# Mutating a minibinder against a sigma-70 domain protein

The binder covered a largely helical surface of an RNA polymerase sigma-70 region 1.2 domain-containing protein from Cyanophyceae. Nonpolar side chains made up much of this surface, with loops and charged residues alongside them.

Target sequence: MKKATVPSTDYVKTYLKEIGRVPRLTHEQEITYGKAVQRLVELENLRENLREDTDHPVDQEAWAAAANLTVKELTHHLRAGTAAKTKMVEANLRLVVSIAKKYLNRNIELLDLIQEGTIGLQRGVEKFDPLNNSPDRKAREIARKAIQALRFC

Starting binder, 71 residues long: SKEKEIKKIKKRIKFLDELLEKIDKHAEKKKKEYEKGNIVAAYYYLGFLIFKIMVEIAKEKLEKKLKKLEK

In silico complex, binder last:
Amino acid sequence: MKKATVPSTDYVKTYLKEIGRVPRLTHEQEITYGKAVQRLVELENLRENLREDTDHPVDQEAWAAAANLTVKELTHHLRAGTAAKTKMVEANLRLVVSIAKKYLNRNIELLDLIQEGTIGLQRGVEKFDPLNNSPDRKAREIARKAIQALRFC
Amino acid sequence: SKEKEIKKIKKRIKFLDELLEKIDKHAEKKKKEYEKGNIVAAYYYLGFLIFKIMVEIAKEKLEKKLKKLEK
Repeated sequence: MKKATVPSTDYVKTYLKEIGRVPRLTHEQEITYGKAVQRLVELENLRENLREDTDHPVDQEAWAAAANLTVKELTHHLRAGTAAKTKMVEANLRLVVSIAKKYLNRNIELLDLIQEGTIGLQRGVEKFDPLNNSPDRKAREIARKAIQALRFC
Repeated sequence: SKEKEIKKIKKRIKFLDELLEKIDKHAEKKKKEYEKGNIVAAYYYLGFLIFKIMVEIAKEKLEKKLKKLEK
């Protein structure tokens, strides 16, 4: 079967209930997560600059040294930034679903599109640099990949 | 009937247009916050743009189906 048909509005209701459990970010959380993500993006850009200079894999000791951090501090910032991205994606999904909620009832195709867009957002956020990348261009790239994935379902 | 199906499709297109309007409002708000230096807003803006494109594709499919039926 090329694509599974979701059988009922009960599936849509279950999805909406699960999304409804994701808390909104407070203003303080947005500030904290923004700083953590900005730090992560800066560190990832530093690693890429090091890789281009040497054309060799960059180990964590070299990366940490270049950032004037211990390896432990580097790992903390990488973990904190990654966790912050996850929390922002979850909150973004909550907001999208709250907007789309009344349009999802008996519209299983729209639910599939939102789910594929969610997967695309989660994957695309990993390599999105808000300081250097255009959100518009990145969105088109992510959507193209999500559409391709939907055709295989 | 053919007329029933056309009416159903037109109603669904109207629903998607209303959804796109709401997505655009939220996207524009986040775009302005991002332009002022709010990095978190950039991620929200990206999310709304992706979902806008996905809904636009759903609308395009319905419009093509409608065009076939109205021939």

Binder helix 1 lay against target Ile99 and Tyr103, while helix 2 made most of the contacts, from target Met88 and Phe128 across to Ile147. All structures and outcomes here were computed, and none was measured in an experiment. Each mutant was compared with its parent, the best design up to that point, and mutations always refer to the binder.

1. Leu19Met + Ile39Val + Leu46Trp was flagged for a large loss of predicted affinity. The mutant could not be placed reliably on the target. In the parent, Leu46 sat among target Leu121, Phe128, Ala139 and Ile142, where a bulky tryptophan may not have fitted. Binder Leu19 also lay at the interface, so the cause remained uncertain.

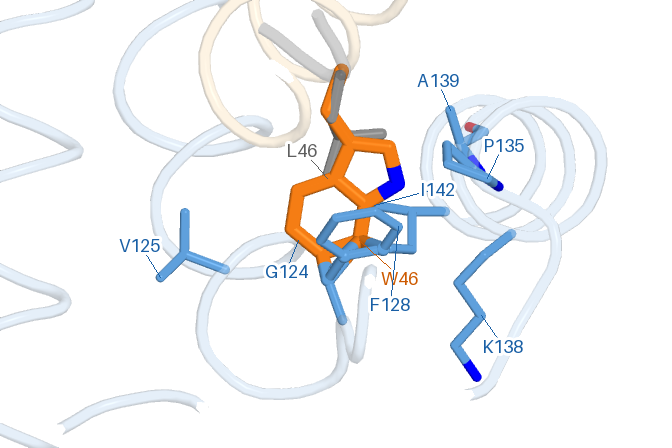
Leu46Trp is shown near target Phe128, Ala139 and Ile142, with the old side chain gray, the new one orange and target residues blue. Each close-up shows one of several predicted models, with close polar atoms joined by dashes; only those that persist from model to model count as bonds in the text.

2. For Glu35Lys + Ile39Val + Ala58Tyr, predicted affinity went up. Ala58 on helix 2 had only grazed target Leu113, whereas tyrosine lay against Glu109, Leu110 and Leu113 and hydrogen-bonded to Asn107. This longer reach plausibly helped, although it was not tested alone. Binder Val39 touched target Val37 and Gln38, and position 35 made no lasting contact. This mutant became the parent.

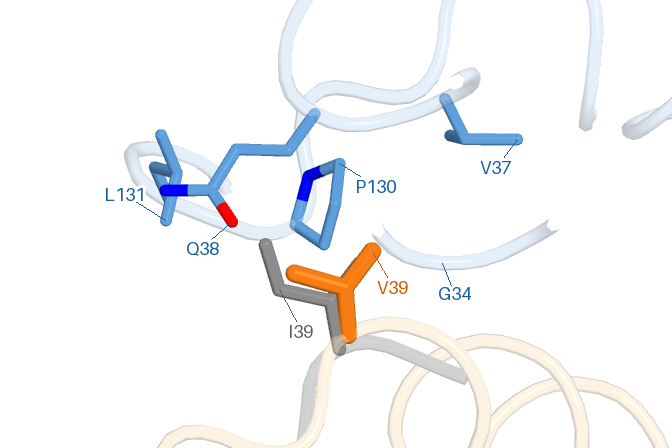
Ile39Val is shown near target Val37, Gln38 and Pro130.

3. The Val40Phe + Tyr44Gln + Ile53Glu + Met54Ala mutations were predicted to reduce affinity. Binder Phe40 added a contact with target Leu25, and Glu53 shifted to target Arg144 and Ile147. However, binder Gln44 and Ala54 scarcely reached the surfaces their predecessors had covered, around target Leu95 and Leu113 respectively. The lost packing may have outweighed any gain.

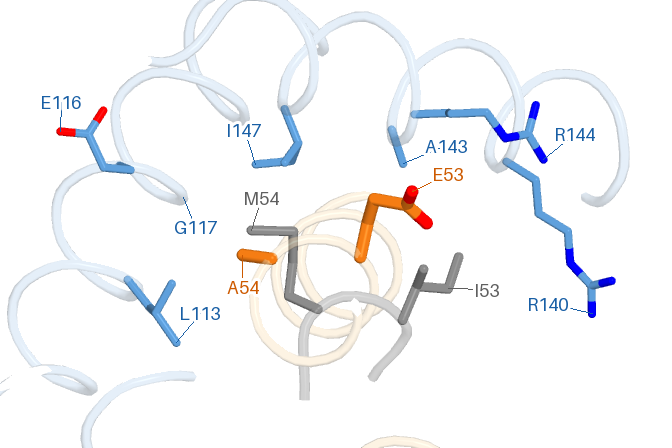
Met54Ala and Ile53Glu are shown near target Leu113, Arg144 and Ile147.

4. Arg12Lys + Ile53Glu registered a loss of predicted affinity. Arg12 on helix 1 had formed a salt bridge with target Glu109 and a hydrogen bond to the Arg106 backbone, and lysine kept neither. Binder position 53 retained target Ala143 but lost Ala139 and Arg140. Either mutation could have been responsible, since conserving a charge need not conserve its contacts.

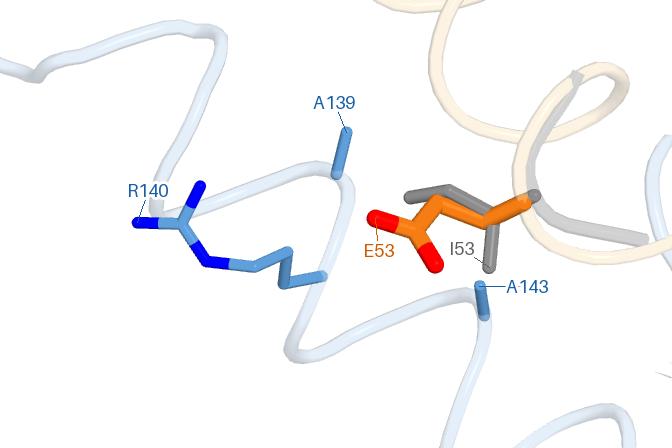
Ile53Glu is shown near target Ala139, Arg140 and Ala143.

5. With Lys22Asp + His26Ala + Tyr34Trp + Val40Phe, computed affinity rose. Binder Lys22 had placed a positive charge beside target Lys102; aspartate replaced this likely repulsion with a salt bridge and hydrogen-bonded to target Tyr103. The larger binder side chains also reached further, Trp34 to target Phe128 and Phe40 to target Leu25 and Tyr33. Their contributions could not be separated, and all four mutations passed into the new parent.

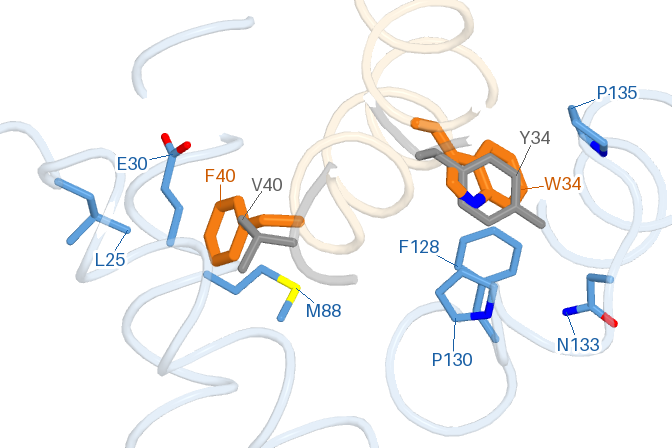
Val40Phe and Tyr34Trp are shown near target Leu25, Met88, Phe128 and Pro130.

6. The Leu16Ala + Tyr43Asn + Met54Gln mutations greatly reduced modelled affinity. Binder Tyr43 had nestled among target Val37, Met88, Val125, Phe128 and Pro130. Of these, asparagine kept only Met88, though it added a hydrogen bond to target Asn92. Binder Gln54 lost target Leu113, and Ala16 lost target Asn107. The new polar contact apparently could not replace so much packing.

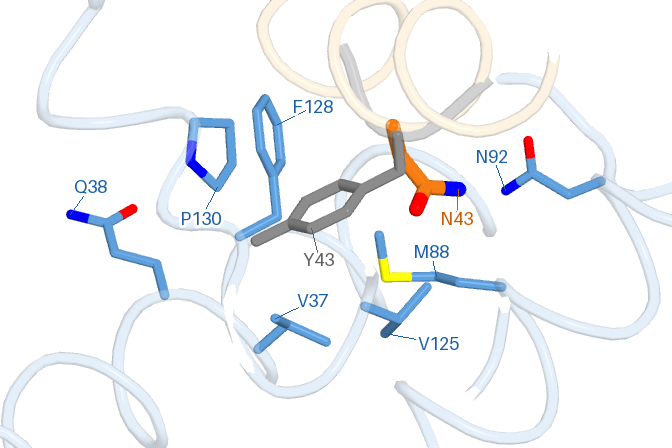
Tyr43Asn is shown near target Met88, Asn92 and Phe128.

7. Arg12Lys + Phe15Ala + Ile53Glu + Met54Val showed little change in predicted affinity. Binder Val54 kept nonpolar contact with target Leu113 and Ile147, while Ala15 lost target Tyr103. The mutations of mutant 4 recurred here, but binder Lys12 now held its salt bridge to target Glu109, and binder Glu18 gained one to target Arg106, perhaps offsetting the losses. The parent was retained.

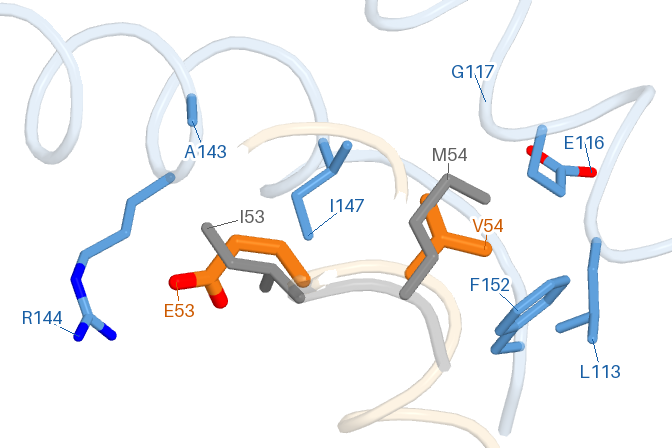
Met54Val and Ile53Glu are shown near target Leu113, Arg144 and Ile147.

8. For Val55Ile + Glu56Ala, predicted affinity fell sharply, and no dependable complex emerged. In the parent, Val55 only brushed target Leu110 and Leu113, and Glu56 had no persistent partner on the target. The contacts of these helix 2 residues did not explain the result.

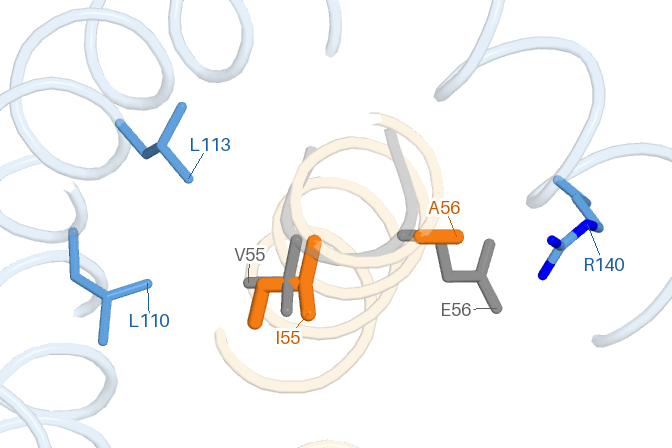
Val55Ile and Glu56Ala are laid onto the parent's pose near target Leu110, Leu113 and Arg140.

9. The Tyr43Phe + Phe48Asp + Glu56Ile mutations were predicted to weaken binding greatly, leaving the binder's position uncertain. Its Phe48 had covered target Leu95, Val96 and Ile99, and burying a carboxylate there would probably be costly. However, the mutant also lacked the Tyr43 hydroxyl and, like mutant 8, Glu56.

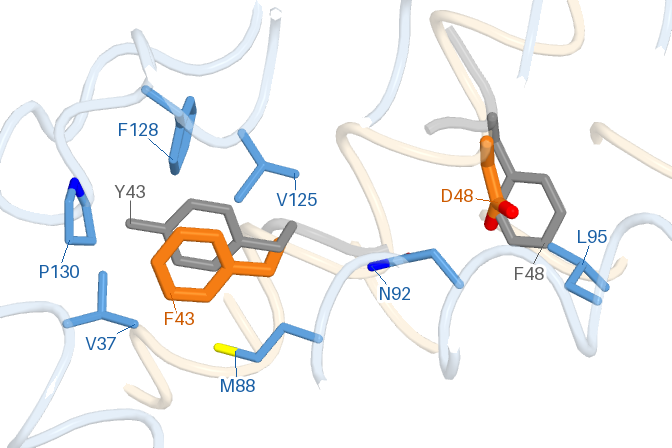
Tyr43Phe and Phe48Asp are shown near target Met88, Leu95 and Phe128.

10. Phe15Leu + Phe48Tyr + Phe51Tyr came out roughly neutral for predicted affinity. Binder Leu15 preserved the contacts with target Tyr103 and Arg106. On helix 2, Tyr48 kept only target Ile99, while Tyr51 stayed against target Val96 and Ile114 and hydrogen-bonded to Thr118. Gains and losses may have balanced, and the parent was kept.

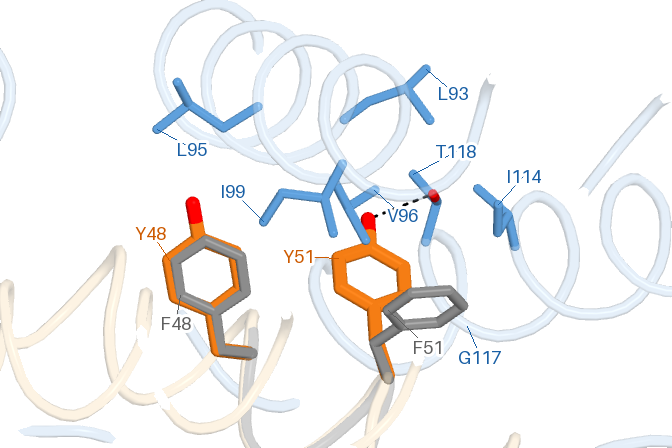
Phe51Tyr and Phe48Tyr are shown near target Val96, Ile99 and Thr118.

11. With Lys31Val + Phe40Lys + Leu46Ser + Lys61Ile, computed affinity dropped steeply. No trustworthy arrangement was found, so only the parent offered clues. Its Phe40 lay on target Leu25 and Met88, and its Leu46 on target Leu121 and Phe128, surfaces probably ill suited to lysine and serine. Valine at binder position 31 also could not form the salt bridge to target Asp136.

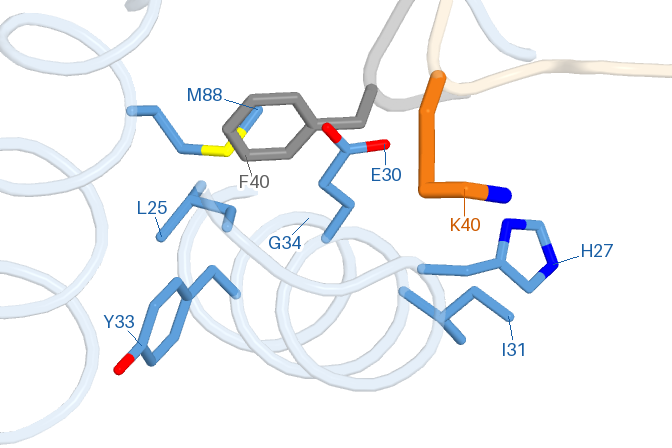
Phe40Lys is shown near target Leu25, Glu30 and Met88.

12. The Leu19Ile + Lys31Ile + Tyr44Phe mutations strongly reduced predicted affinity. Binder Ile31 gave up the salt bridge to target Asp136 and rested on Pro135. Binder Phe44 lost the hydrogen bond to target Glu30, while Ile19 kept the same partners as leucine. The missing polar links or isoleucine's different branching may have mattered, but the contacts did not clearly explain so large a loss.

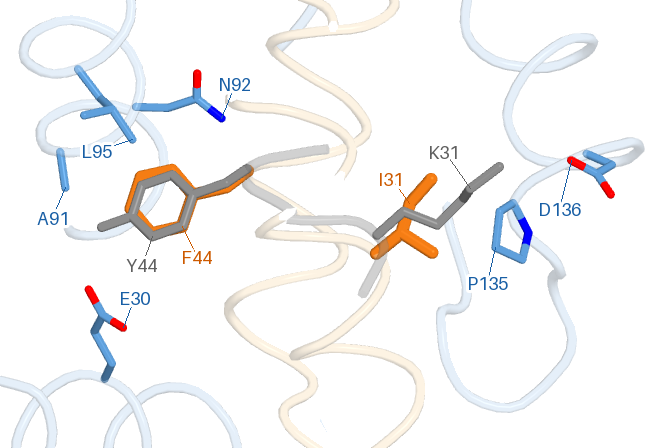
Tyr44Phe and Lys31Ile are shown near target Glu30, Pro135 and Asp136.

13. Tyr44Met + Leu49Ser was flagged for a gain in predicted affinity. Binder Met44 lay against target Met88, Ala91, Asn92 and Leu95, with a backbone hydrogen bond to Asn92. Binder Ser49 largely withdrew from target Ala139 and Arg140. The flexible methionine may have fitted better than a ring, and the hydrogen bond to target Glu30 was evidently dispensable here. Both mutations entered the parent.

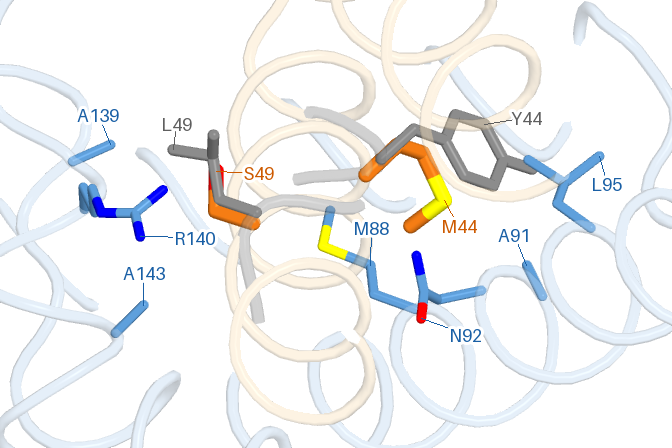
Tyr44Met and Leu49Ser are shown near target Met88, Asn92 and Ala139.

14. For Leu19Arg + Leu46Glu + Phe48Trp + Phe51Trp, modelled affinity went far down, and the complex could not be predicted with confidence. Charges replaced leucines that had covered target Ile99 and Leu110 (binder position 19) and target Leu121 and Phe128 (position 46). Burying them was probably unfavorable, and the two tryptophans may have added crowding near target Val96.

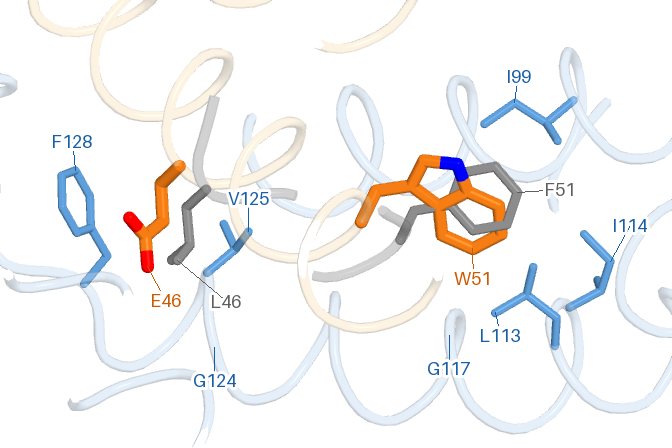
Phe51Trp and Leu46Glu are shown near target Ile114, Gly124 and Phe128.

15. The Glu18Met + Phe40Tyr + Ile53Tyr + Met54Lys mutations were predicted to lower affinity greatly. Binder Tyr40 left the patch around target Leu25 and Met88 for Gly34 and Lys35. Binder Lys54 kept target Glu116 but lost Leu113 and Ile147. Positions 18 and 53 retained most of their partners, so the two vacated hydrophobic sites offered the likelier explanation.

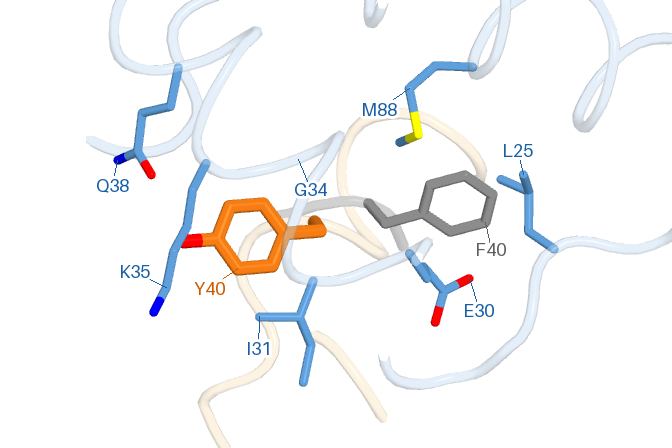
Phe40Tyr is shown near target Leu25, Gly34, Lys35 and Met88.

16. Arg12Asn + Leu16Ile + Trp34Thr + Ala42Ile registered no clear change in predicted affinity. Binder Asn12 lost the salt bridge to target Glu109, and Thr34 lost contact with the target loop from Phe128 to Pro135. Binder Ile42, larger than alanine, still covered target Phe128 and Pro130 and may have compensated. These mutations were not carried forward.

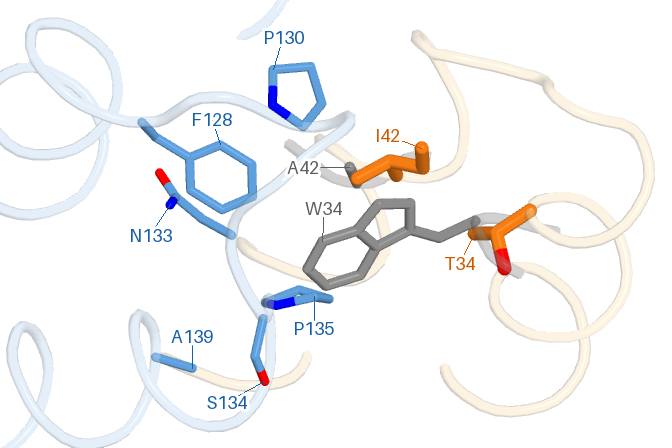
Trp34Thr and Ala42Ile are shown near target Phe128, Pro130 and Pro135.

The best design overall was mutant 13, which had a confidently modelled interface and was predicted to bind far better than the starting binder. It carried Lys22Asp + His26Ala + Tyr34Trp + Glu35Lys + Ile39Val + Val40Phe + Tyr44Met + Leu49Ser + Ala58Tyr.

Final sequence: SKEKEIKKIKKRIKFLDELLEDIDKAAEKKKKEWKKGNVFAAYMYLGFSIFKIMVEIYKEKLEKKLKKLEK

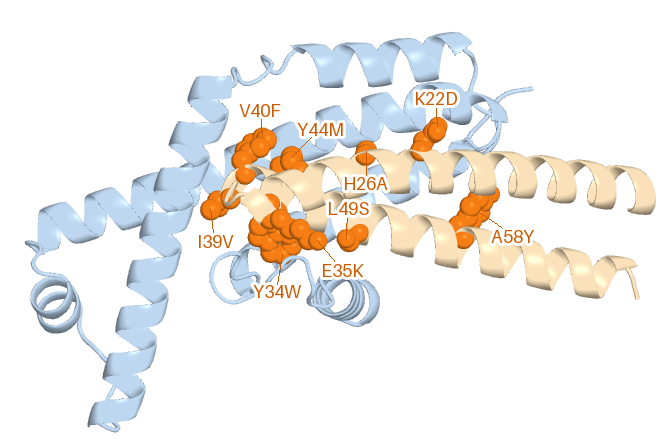
The final complex is shown with the target pale blue, the binder pale orange and side chains that differ from the start as orange spheres.

For this target, the predictions favored a broad hydrophobic face on binder helix 2. Aromatic Phe40 and Tyr43 and flexible Met44 gathered around target Met88, and aliphatic Leu46 met target Leu121 and Phe128. Aromatic rings at binder positions 48 and 51 covered target Ile99 and Ile114, while a nonpolar residue at 54 and tyrosine at 58 covered target Leu113. On helix 1, the favored designs placed leucine at 19 against target Tyr103 and an acid at 22 opposite target Lys102. Binder positions 12, 15, 34 and 49 accepted smaller side chains in some combinations.

The predictions disfavored mutants with charged or small polar residues at binder positions 19, 40, 43, 46, 48 or 54. Every replacement of binder Leu19, Lys31, Leu46 or Glu56 accompanied a large predicted loss, making these residues prudent to keep. Because mutations were always made in groups, each of these preferences remained an inference.